# Mutating a nanobody against an Apea-like HEPN domain protein

The target is an Apea-like HEPN domain-containing protein from Enterobacterales.

Target sequence: MARVHAIKRSGLHIDIDYVVHKKIALDRAVILRYSTKNPDYHADFVGLSEPEIEREKDLILKENDTTHCLLLLTAIEAIFRLDADQKYCNKKRDPLSRKIKEIYDKTKGEKIKLDDDLINTRMNEDDARLKKDYNDLKTCFKFRHWLAHGRYWHPKRIKNFYFDSILIVIDSILNSTKYNFEV

Starting nanobody, numbered sequentially: QVQLQESGGGLVQAGGSLRLSCAASERTSRILSMGWFRQGPGKEREFAAAISTFGGITYYADSVKGRFTISRDNDKNTVYLQMNSLKPDDTAVYYCAAARILDPIDLLEEEYVDYWGQGTQVTVSS

Backbone model:
Amino acid sequence: MARVHAIKRSGLHIDIDYVVHKKIALDRAVILRYSTKNPDYHADFVGLSEPEIEREKDLILKENDTTHCLLLLTAIEAIFRLDADQKYCNKKRDPLSRKIKEIYDKTKGEKIKLDDDLINTRMNEDDARLKKDYNDLKTCFKFRHWLAHGRYWHPKRIKNFYFDSILIVIDSILNSTKYNFEV
Amino acid sequence: QVQLQESGGGLVQAGGSLRLSCAASERTSRILSMGWFRQGPGKEREFAAAISTFGGITYYADSVKGRFTISRDNDKNTVYLQMNSLKPDDTAVYYCAAARILDPIDLLEEEYVDYWGQGTQVTVSS
Repeated sequence: MARVHAIKRSGLHIDIDYVVHKKIALDRAVILRYSTKNPDYHADFVGLSEPEIEREKDLILKENDTTHCLLLLTAIEAIFRLDADQKYCNKKRDPLSRKIKEIYDKTKGEKIKLDDDLINTRMNEDDARLKKDYNDLKTCFKFRHWLAHGRYWHPKRIKNFYFDSILIVIDSILNSTKYNFEV
Repeated sequence: QVQLQESGGGLVQAGGSLRLSCAASERTSRILSMGWFRQGPGKEREFAAAISTFGGITYYADSVKGRFTISRDNDKNTVYLQMNSLKPDDTAVYYCAAARILDPIDLLEEEYVDYWGQGTQVTVSS
């Protein structure tokens, strides 16, 4: 039977903690397979030199990082969207919630844009010291868009983001925001 | 610029318990894991326990497994080390550590530690 509440109190919607758990577990499994602690090491890598084995390991770990960046950014998007919905439905009166209400009223709650409507609104109402973090987060979502569409074009302004760097950005926002996320 | 402040050390009898705390002064650094090392009299400093900032993933040295529990306050940059069933061999200076690497197993190697606390003395009497 599912829990009475669909969302854990300490976890964020889509559960960043689950994404972290899975990423670390898979990284450790890959590292173990490609180490001499693997009882099948010599059979698994017959015909490969040590540099070739190491290169294969590095490519798999990089792909695991990229895949988990997508999952992480999807979880982060859900946090922003659920928070905005909660603030609107509960008719909160703080300055951020009033701006969110204006957006919902104007759009009739339809086609709310993550970047333009939610991230920008929070950035403008939050502590000015978080402005860089919010802008970095917007760039992370451009990176996600590029990844999600198969990397078929040359991105104009995408930084090299990796899993831990995205975590640092969202952690900074979560811990220093003037407006708690209500999910 | 990150400062780590330990507290909770002291004198306790064997079989007793202590709880150590470590607070980070600010979040302008890329801290993704925190943990505890200890240095007993005449010994090299050794890893005790670590926890990731996200996911609550823990790692313990074999010598403390089952007796020590590391935890983190979800709303604060604070980690705790609950030490139960203490033995005289647990007598040491306990150092808080913080690192920019997410997986706490990497803290087995001190080279990955980015910030150290000043240490707090724990003394376990017979």

All structures and binding outcomes here are computed predictions, not measurements.

## T53L+F54R

In the binder's CDR2, T53 grazes target D171, while F54 rests on target I16, V20, L167 and D171. Is the predicted effect of T53L+F54R on affinity enhancing, neutral or detrimental?

Result: Enhancing, and this mutant becomes the template for further mutations. R54 gives up L167 but forms salt bridges with target D17 and D171; L53 makes no lasting contact. Binder R100 gains target I168, and G55 loses its backbone hydrogen bond to D17. Arginine probably suits this acid-flanked hydrophobic patch, though neither mutation is tested alone.

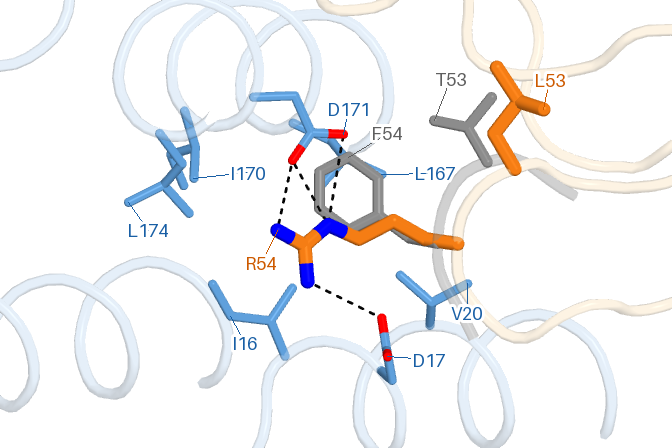
T53L+F54R near target I16, D17, V20 and D171, with old side chains gray, new ones orange and target residues blue. In every panel, a dashed line is a polar contact in that particular model; the discussion ignores those that don't recur across predictions.

## R30K+L32F+I57T

In CDR1, R30 pairs with target D133 and L32 lies against target D164, L167 and I168. CDR2's I57 meets target H21 and I24. How does R30K+L32F+I57T compare with the template in predicted affinity?

Result: It falls far short and is dropped. No reliable binding arrangement emerges. Phenylalanine may be too bulky for the leucine's site, but any of the three mutations could be responsible.

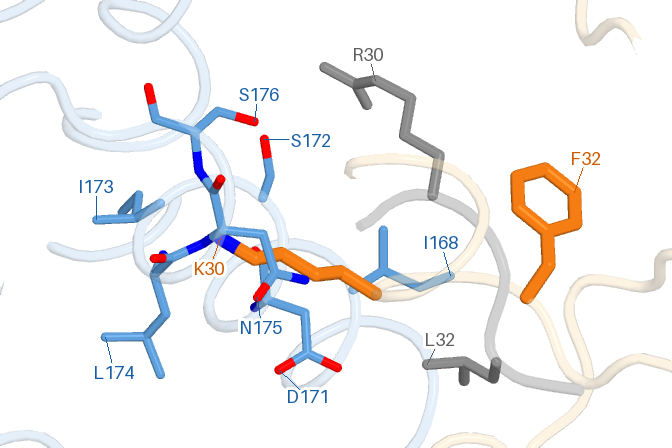
R30K and L32F overlaid on the template's pose, near target I168, D171 and S172.

## G55L+I101L

G55 in CDR2 only brushes target D17, as I101 in CDR3 does target D164. How would G55L+I101L change engagement with the target?

Result: It weakens modelled engagement, so the template stays. L55 reaches target D17, V20 and H21, while binder I57 loses H21 and L101 remains marginal. These contacts do not readily explain the decline.

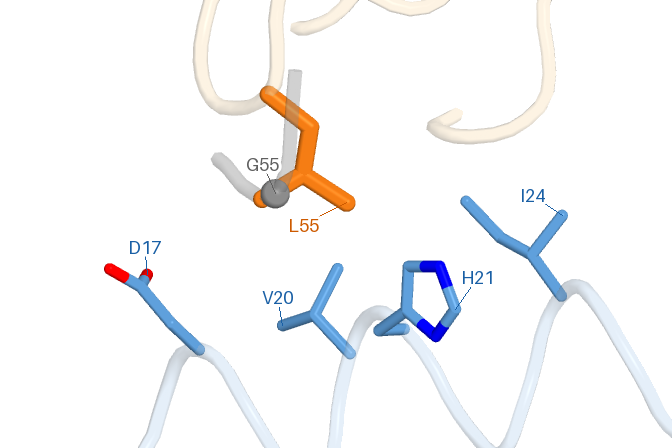
G55L beside target D17, V20, H21 and I24.

## G55L+A99S+R100K

Binder G55 again just skims target D17. In CDR3, A99 has no stable contact and R100 leans on target I168. Would G55L+A99S+R100K be preferred over the template?

Result: Yes, it is predicted to bind better and becomes the template. L55 covers target D17, V20 and H21, again taking H21 from binder I57. K100 keeps I168, and S99 stays out of contact. Since G55L makes the same contacts in the previous mutant, the accompanying CDR3 mutations seem to decide the difference.

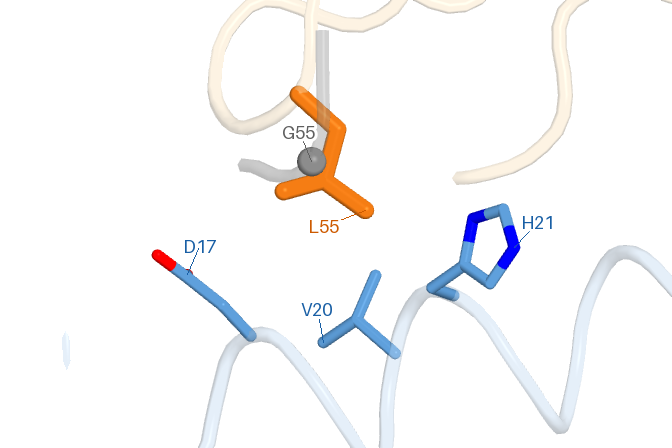
G55L with target D17, V20 and H21.

## I31T+I101L

CDR1's I31 has no persistent target partner, while binder I101 now sits against target F161. What is I31T+I101L likely to do to binding?

Result: It is predicted to diminish it greatly, and is set aside. T31 gains nothing, L101 trades F161 for a glancing contact with target D164, and binder D103 leaves target I24. Lost packing may contribute, but hardly explains so large a drop.

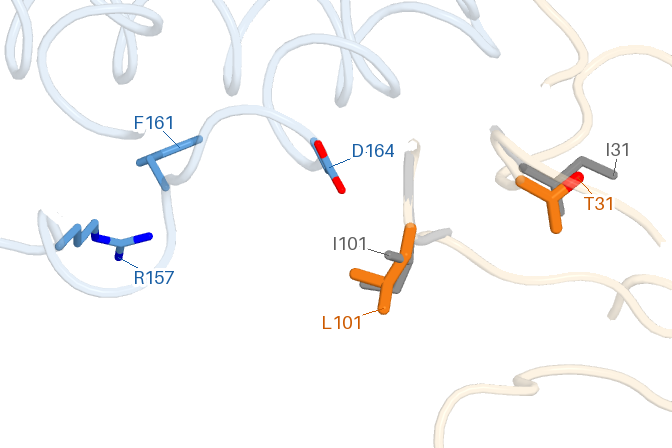
I31T+I101L, shown with target R157, F161 and D164.

## R30W+D106L

Binder R30 forms a salt bridge with target D133 and touches I168. CDR3's D106 bridges to target K159 and touches F161. Does R30W+D106L bind more tightly than the template?

Result: No, computed binding is weaker, and the template stands. W30 retains I168 but cannot pair with D133, and L106 holds neither former partner. Losing either salt bridge could account for this.

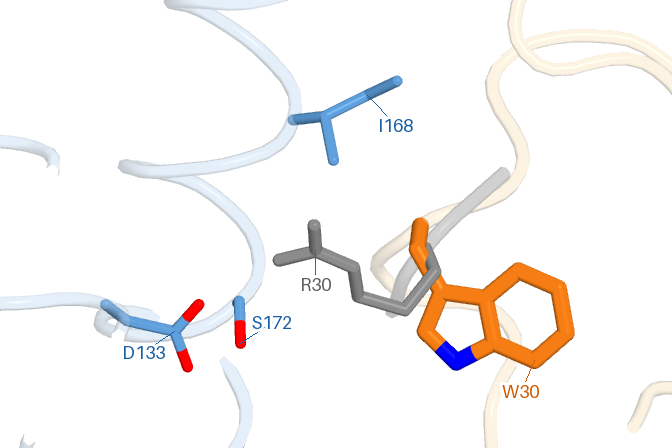
R30W near target D133, I168 and S172.

## L55E+I57L+I105F

Binder L55 covers target D17, V20 and H21, I57 meets target I24, and CDR3's I105 grazes target R28. Is L55E+I57L+I105F enhancing, neutral or detrimental for affinity?

Result: Strongly detrimental in the prediction, so it is discarded. The mutant cannot be placed with confidence. Repulsion between E55 and target D17 is plausible, although the other mutations may also interfere.

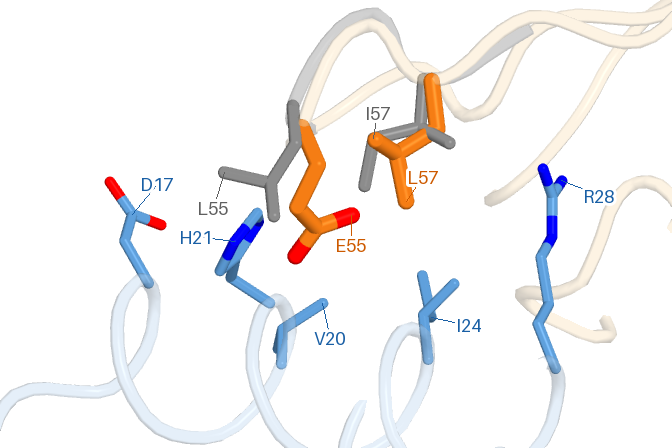
L55E and I57L superimposed on the template's pose, near target D17, V20, H21 and I24.

## I101L+D106N+Y112N

CDR3's I101, D106 and Y112 all touch target F161, and D106 also pairs with target K159. How does the affinity of I101L+D106N+Y112N compare with the template's?

Result: The predictions match closely, and the template is kept. N106 and N112 make no lasting contact, and L101 only skims target D164. The F161 and K159 contacts therefore look dispensable, which points to R30W as the likelier problem in R30W+D106L.

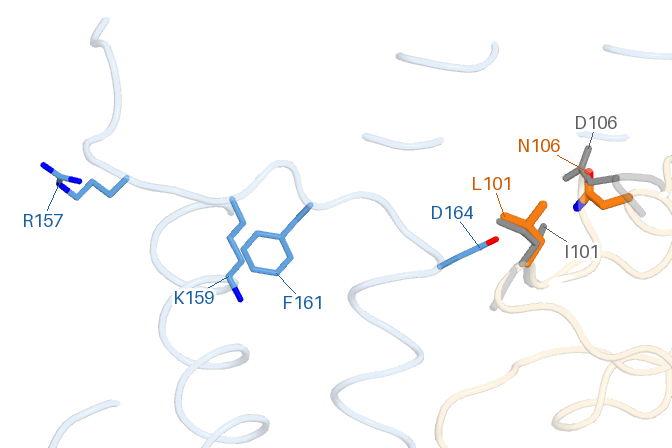
I101L and D106N with target K159, F161 and D164.

## L102S+D103E+Y112T

In CDR3, L102 nestles among target V20, I24, F163 and L167, its backbone hydrogen-bonded to target D164. Binder D103 touches target I24 and pairs with R28; Y112 meets target F161. How would L102S+D103E+Y112T change engagement?

Result: It sharply weakens predicted engagement and is not kept. The binder shifts position. S102 adds a hydrogen bond to D164 but loses the hydrophobic packing, E103 loses R28 and approaches the like-charged target D27, and T112 disengages. The extra hydrogen bond apparently cannot offset these costs.

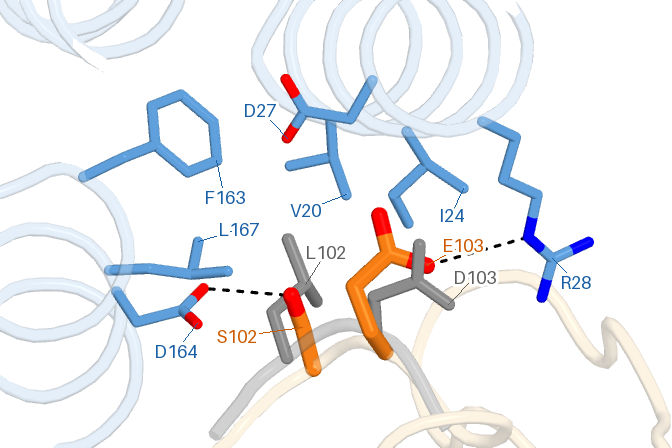
L102S and D103E near target I24, D27, R28, F163 and D164.

## I31T+S52L+L108S

Binder I31, S52 and L108, one in each CDR, all lack steady contact with the target. Would I31T+S52L+L108S be preferred over the template?

Result: Yes, it is expected to bind better and becomes the template. Only L52 reaches the target, lightly touching V20 and I24. Binder I105 settles onto target R28, while I57 and D103 lose target I24 and L102 loses target L167. The loops may sit more favorably, but the contacts give no clear explanation.

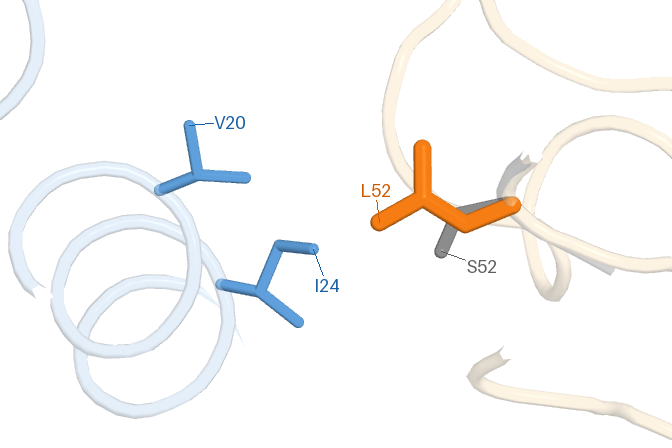
S52L beside target V20 and I24.

## L32K+R54E+L55R

Binder L32 contacts target D164, L167 and I168. R54 touches target I16 and bridges D17 and D171, and L55 covers target D17, V20 and H21. What is L32K+R54E+L55R likely to do to binding?

Result: Modelled binding is greatly diminished, with no dependable pose, so the template remains. E54 would face two acids, and two packing leucines become charged; both effects probably hurt.

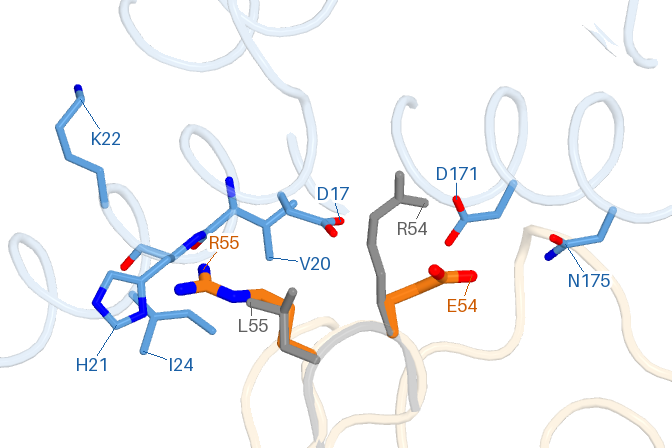
R54E and L55R laid over the template's pose, near target D17, V20, H21 and D171.

## L53R+I101L+D106N

In this template, L53 and D106 have no stable target contact, and I101 just brushes target D164. Does L53R+I101L+D106N bind more tightly?

Result: No, predicted binding is essentially unchanged, and the template is retained. The mutated positions stay peripheral. Binder E26 gains a salt bridge to target R129, and R30 a hydrogen bond to target S172, without evident benefit.

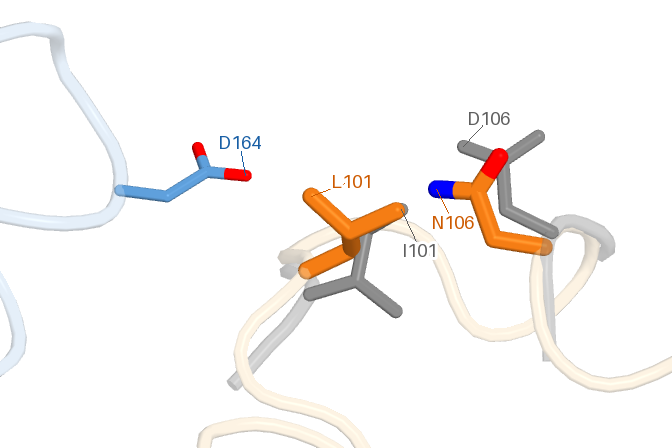
I101L and D106N, shown with target D164.

## R30M+L102Q

Binder R30 pairs with target D133 and touches I168. L102 presses against target I24 and F163, its backbone bonded to D164. Is R30M+L102Q enhancing, neutral or detrimental for affinity?

Result: Highly detrimental, as computed, and it is dropped. No convincing complex forms. Methionine removes a charge and glutamine puts a polar group in a hydrophobic site, echoing the earlier setbacks involving these positions.

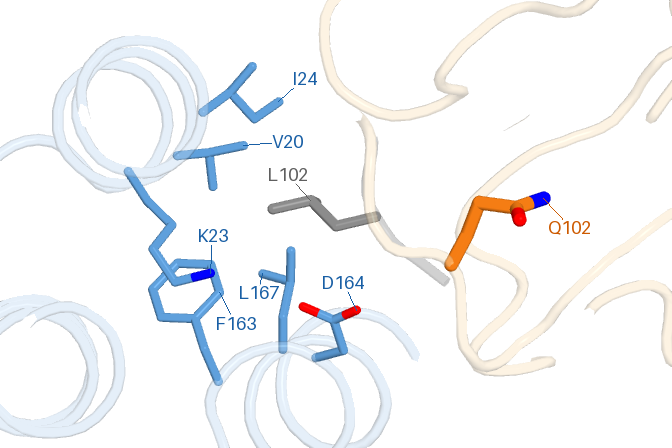
L102Q placed on the template's pose, near target I24, F163 and D164.

## L32M+R54Y+I105D

Binder L32 lies on target D164, L167 and I168, R54 engages target I16, D17 and D171, and I105 rests on target R28. How does L32M+R54Y+I105D compare with the template in affinity?

Result: It is predicted to fall far short and is discarded, its placement uncertain. Tyrosine cannot replace arginine's salt bridges, a plausible cause, though the other mutations may share responsibility.

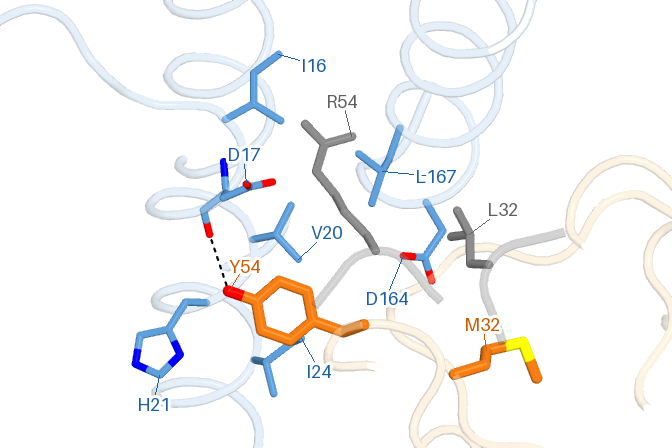
R54Y and L32M with target I16, D17, D164 and L167.

## K100W+L102E+D103Y

In CDR3, K100 touches target I168, L102 engages target I24, F163 and D164, and D103 pairs with target R28. How would K100W+L102E+D103Y change engagement?

Result: It severely weakens predicted engagement, leaving no trustworthy pose, and the template stays. Likely costs include putting E102 in a hydrophobic site beside the acidic D164 and losing the R28 salt bridge.

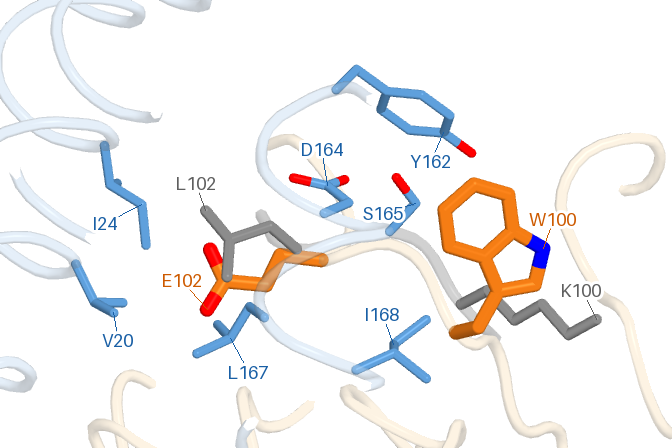
L102E and K100W overlaid on the template's pose, near target I24, D164 and I168.

## What the target wants

The best design carries I31T+S52L+T53L+F54R+G55L+A99S+R100K+L108S. It is predicted to bind far better than the starting nanobody, with a confidently modelled interface.

Its sequence: QVQLQESGGGLVQAGGSLRLSCAASERTSRTLSMGWFRQGPGKEREFAAAILLRLGITYYADSVKGRFTISRDNDKNTVYLQMNSLKPDDTAVYYCAASKILDPIDLSEEEYVDYWGQGTQVTVSS

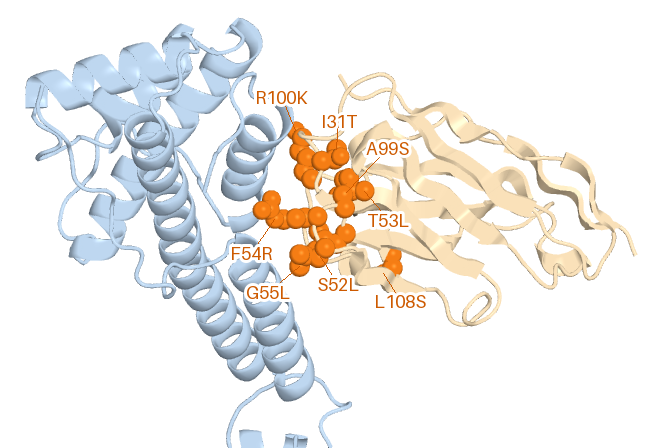
The whole final complex, with the target pale blue, the binder pale orange and side chains that differ from the start as orange spheres.

The predictions favor hydrophobic packing on the target's helices, supplied by binder leucines: L32 on target L167 and I168, L55 on target V20 and H21, and L102 on target I24 and F163. Around these they favor complementary charges: binder R54 between target D17 and D171, R30 at target D133, and D103 at target R28. Binder K100 and I105 add packing on target I168 and R28, respectively.

They disfavor polar replacements for binder L102, charges at 32 or 55, and giving up R30, R54 or D103. Binder positions 53 and 106 appear more tolerant. Because every mutant combines several mutations, these single-position preferences remain inferences.